User: The target is a putative membrane protein from Chitinophagaceae.

Target sequence: MKKLLILSATFLTVWMTQSCNNTAKNPQSETPVDSAKDINETVKPVDEKSSEFAVEAANGSMMEVEMGKLAQEKAQSTRVKAFATMMVNDHSKAVDELKALAGTKGITLPAELSTETKKHIEDLGKKTGKEFDKDYMSMMVDDHDKDVNKFEKAGDNVTDEDLKTWARNTLPTLKAHQDSAKAIKDALKK

Starting minibinder: DNSYFRKIKQFILKIIYRIIDAALARLEEAEDAGDVDDDDTQKIANALFSGAFKIDARLDALQ

Model: All structures and binding effects here are computed rather than measured, so they may be mistaken.

User: What does F53→R do to the binder in the first trial?

Model: Predicted binding is weaker. F53, in the binder's second helix, lies against target N89 and D90. Arginine could in principle pair with that aspartate, but the variant has no reliable pose to examine. The starting sequence remains the working design.

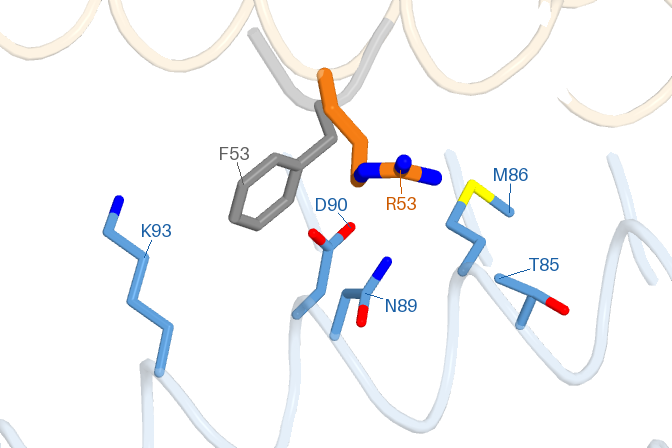
F53→R near target M86, N89 and D90, with the old side chain gray, the new one orange and target residues blue. Dashes in these pictures mark polar contacts in a single prediction; some don't hold up in repeat predictions, and the text doesn't count them.

User: And L13→F, in the first helix?

Model: This is a predicted loss. L13 rests on target P172, and with phenylalanine the binder's placement becomes uncertain. The larger, stiffer ring may fit poorly there, so leucine stays.

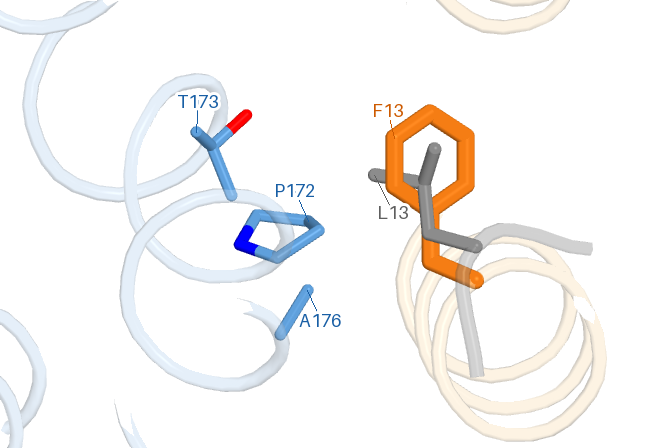
L13→F with target P172, T173 and A176.

User: What about R6→Y/K14→F/A25→N?

Model: Predicted binding weakens, and the set is dropped. Binder R6 touches target R168, despite their like charges, and hydrogen-bonds to N169. K14 has no lasting contact, and A25 only grazes target R79. The variant cannot be placed with confidence, and no single swap can be blamed.

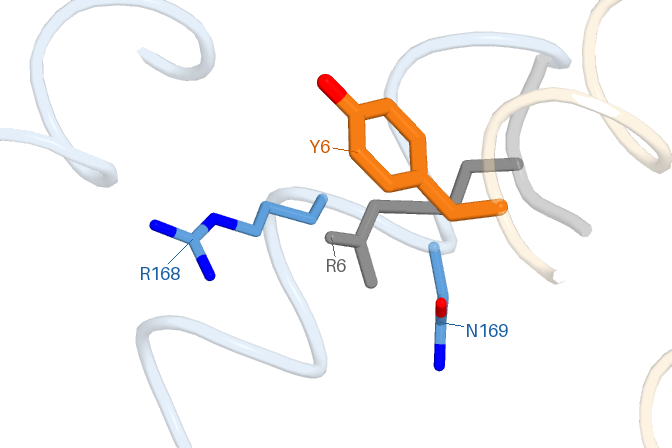
R6→Y beside target R168 and N169.

User: How does D21→N/Q42→W/F49→E fare?

Model: It gives a predicted loss, with no dependable pose, and is discarded. Binder D21 brushes target R79, S180 and A183, Q42 leans on K81, and F49 sits against A82, F83 and M86. Putting a charge on that hydrophobic patch could be costly, though the other swaps may contribute.

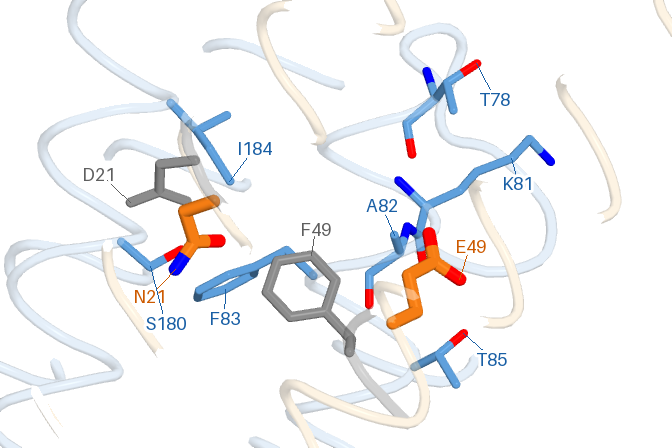
F49→E and D21→N laid onto the earlier pose, with target residues including A82, F83 and S180.

User: What happens with A25→D?

Model: Predicted binding is stronger. Where alanine hardly reaches target R79, aspartate forms a salt bridge with it. Binder E28 also pairs with R79, and Q42 gains a hydrogen bond to the backbone of target T78, while the bonds from E28 to target S77 and E31 to T78 disappear. Surrounding the arginine with negative charge probably outweighs those losses. D25 joins the working design.

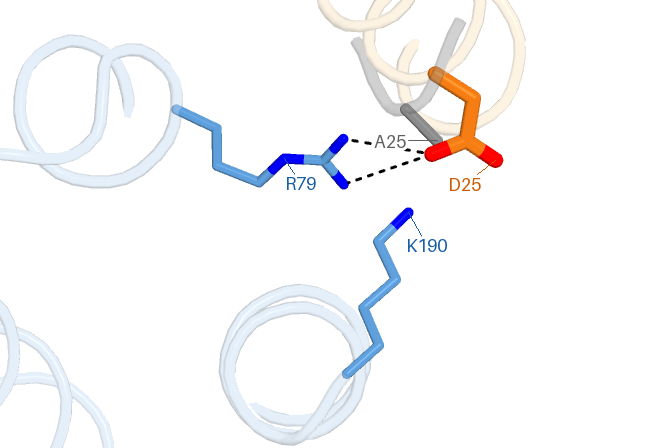
A25→D with target R79 and K190.

User: Next is N46→T, in the second helix.

Model: The result is a predicted loss, so N46 stays. It only skims target K81 and A82, and the threonine variant has no convincing pose. Such light contacts explain little, although threonine's branching near the backbone may suit the helix poorly.

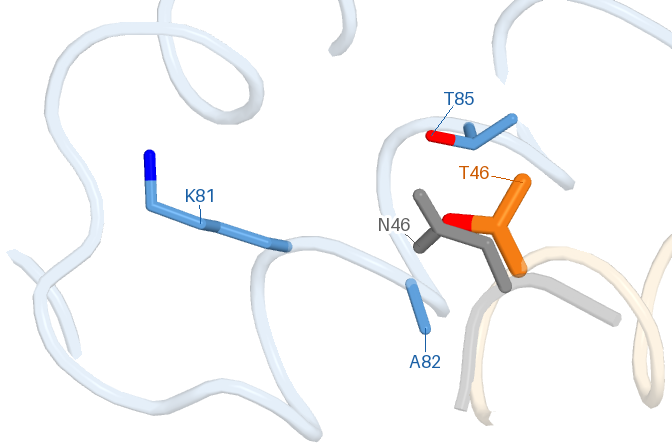
N46→T near target K81, A82 and T85.

User: And Q42→M?

Model: Predicted binding is much weaker. Binder Q42 lies against target T78 and K81 and hydrogen-bonds to the T78 backbone. Methionine is similar in size but cannot supply that bond, which may be why no clear pose emerges. Glutamine is retained.

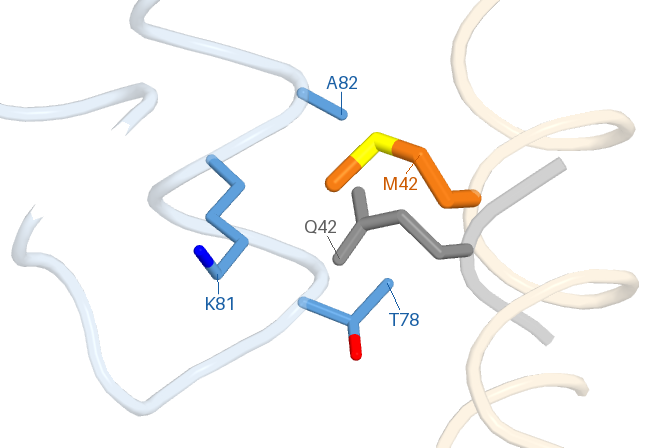
Q42→M beside target T78, K81 and A82.

User: What does F53→R do now that the binder carries D25?

Model: This time it brings a large predicted gain. Arginine keeps phenylalanine's contacts with target N89 and D90, adds M86 and forms a salt bridge with D90. Binder Q10 gains a hydrogen bond to target K175, and D56 no longer sits unfavorably close to D90, though the links from K9 to target N169 and D60 to K93 are lost.

The working designs in the two trials differ only at position 25, so D25 may anchor the binder in a way that lets arginine use its charge. R53 is carried forward.

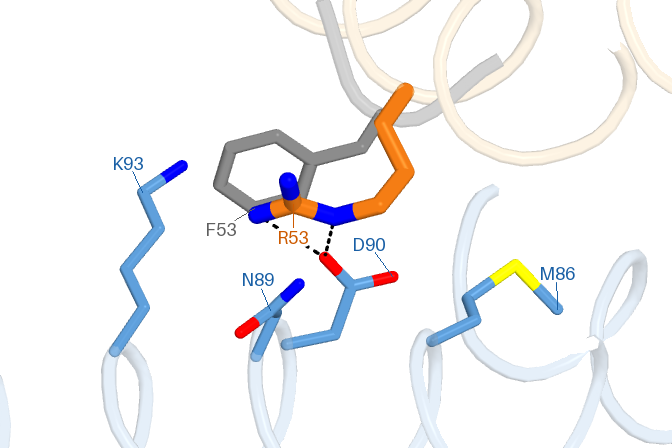
F53→R with target M86, N89, D90 and K93.

User: How about Y17→F/D56→S/A57→I?

Model: Predicted binding strengthens, and the pose shifts. Binder Y17 touches target M86, A176 and S180, whereas F17 lies on D179, S180 and A183. S56 trades aspartate's hydrogen bond to target T173 for one to D179, and touches A176. I57 reaches target P172 and T173, where alanine has no steady partner.

Binder K9 now forms a salt bridge with D179, L13 rests against it, and R6 leaves target R168 and N169. Removing a negative charge may ease the approach to D179, but the credit belongs to the set, which enters the working design whole.

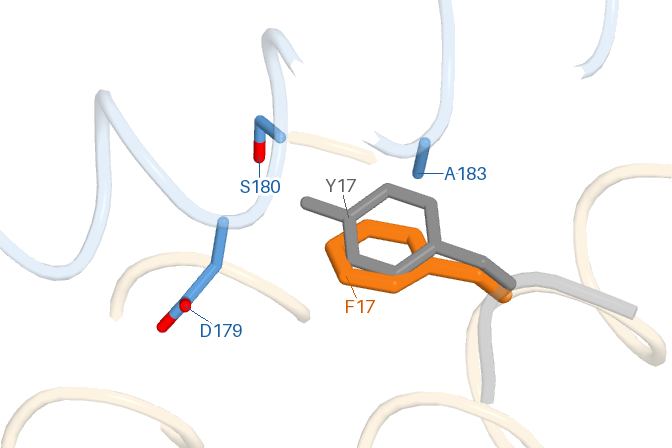
Y17→F with target D179, S180 and A183, the old binder laid onto the new pose.

User: What does F49→Y change?

Model: Predicted binding is about the same. In the current pose, binder F49 sits against target R79, A82 and I184. Tyrosine keeps R79 and I184 but loses A82, and its hydroxyl finds no hydrogen bond. Either ring seems acceptable, and F49 stays.

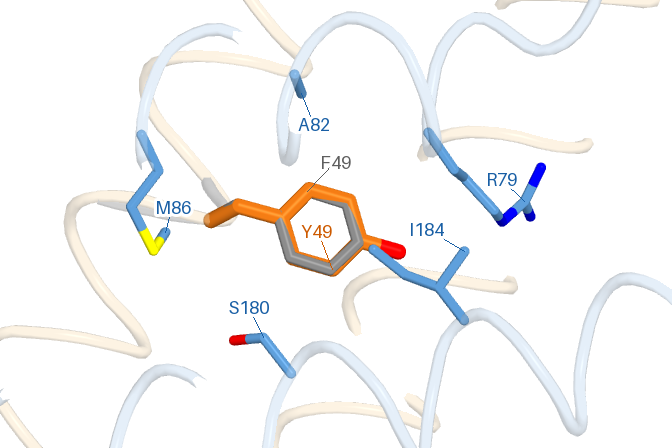
F49→Y among target R79, A82, M86, S180 and I184.

User: And Q63→I, at the binder's end?

Model: There is no real predicted change. Neither side chain holds a contact with the target. The salt bridge from binder K9 to target D179 drops out at no apparent cost, suggesting it is dispensable. The swap is not kept.

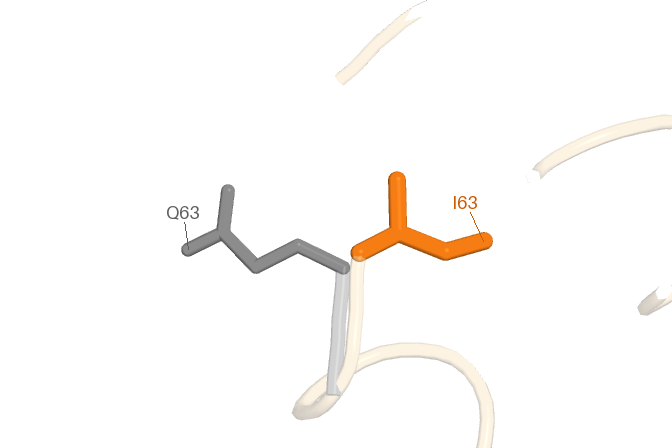
Q63→I, with no target residue close enough to draw.

User: What about D1→S/R18→S/A22→S?

Model: Predicted binding holds level. Binder position 1 is in a loop and the others are in the first helix, none steadily touching the target before or after. A salt bridge between binder D25 and target K190 is lost without evident harm. The working design is unchanged.

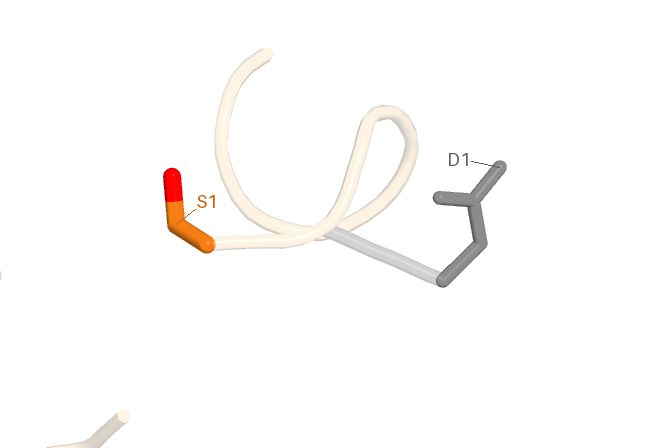
D1→S, the old binder laid onto the new pose, with no target residue near enough to show.

User: How does F49→I fare?

Model: It causes a large predicted loss and is rejected. The ring's contacts with target R79, A82 and I184 give way to an uncertain pose. Since tyrosine is tolerated, this site probably needs the reach and flat face of an aromatic ring, beyond hydrophobicity alone.

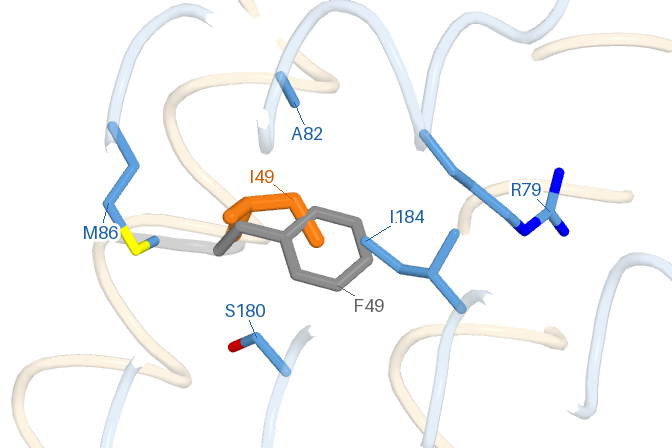
F49→I laid onto the earlier pose, with target residues including R79, A82 and I184.

User: And R53→G?

Model: Predicted binding is far weaker. Binder R53 lies against target M86 and A176 and pairs with D90, while glycine holds no contact and may also loosen the helix. The pose shifts, taking binder K9, L13 and F17 off target D179 and returning R6 to the like-charged R168. Arginine seems to help position the whole binder, and it stays.

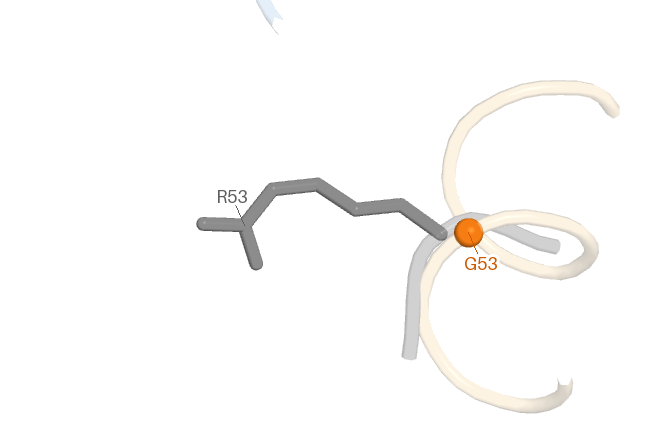
R53→G, the old binder laid onto the new pose, with no target residue within drawing range.

User: What comes of Q10→A/S56→H/D60→E?

Model: A large predicted loss, so the set is dropped. Alanine removes binder Q10's hydrogen bond to target D179. H56 keeps serine's bond to D179 and its contact with A176. E60 touches target P172 and K175, but loses aspartate's salt bridge with K175 and brings its negative charge near D179. Binder K9 and L13 also leave D179. Disruption around that residue is a plausible cause, though the swaps cannot be separated.

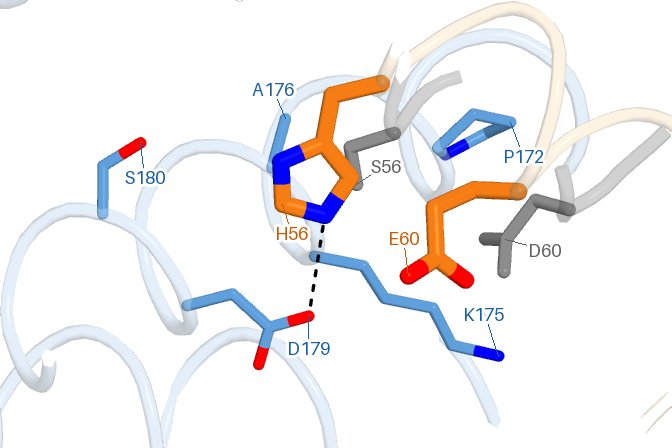
S56→H and D60→E with target P172, K175, A176, D179 and S180.

User: And Q10→E/D21→N/S56→V?

Model: Predicted binding is much weaker, and the pose moves. Binder E10 pairs with target K175 in place of glutamine's bond to D179. N21 loses aspartate's salt bridge and backbone hydrogen bond with target R79. V56 cannot hydrogen-bond to D179 as serine does, and only grazes target T173. Binder K9, L13 and F17 slip off D179 too. The new salt bridge apparently cannot make up for these combined losses, and none of the swaps is kept.

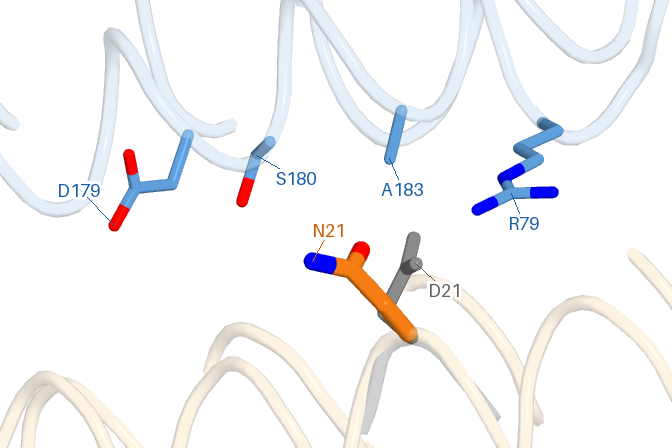
D21→N with target R79, D179, S180 and A183, the old binder laid onto the new pose.

User: Which design is best overall, and what does this target want?

Model: The best carries Y17→F/A25→D/F53→R/D56→S/A57→I, with a confidently modelled interface and much stronger predicted binding than the start.

Final sequence: DNSYFRKIKQFILKIIFRIIDAALDRLEEAEDAGDVDDDDTQKIANALFSGARKISIRLDALQ

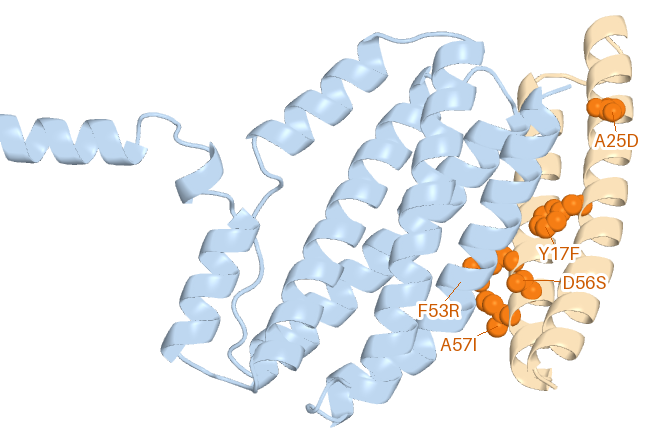
The final complex, with the target pale blue, the binder pale orange and side chains that differ from the start as orange spheres.

The predictions favor acidic binder residues at 21, 25 and 28 around target R79, and, with D25 in place, arginine at 53 to pair with target D90. Between those sites, they favor an aromatic ring at binder position 49 against target R79 and I184, glutamine at 42 bonding to the T78 backbone, and asparagine at 46 by A82.

Around target D179, they favor hydrogen-bonding partners at binder positions 10 and 56, with L13 and F17 packed alongside, I57 on target P172 and T173, and D60 paired with K175. Most of that evidence comes from grouped swaps, so individual preferences are less certain.

They disfavor isoleucine at 49, glycine at 53, methionine at 42, threonine at 46 and, in the starting design, phenylalanine at 13. Combinations that strip partners from target D179 or R79 are also best avoided, while the swaps tried at binder positions 1, 18, 22 and 63 make little predicted difference.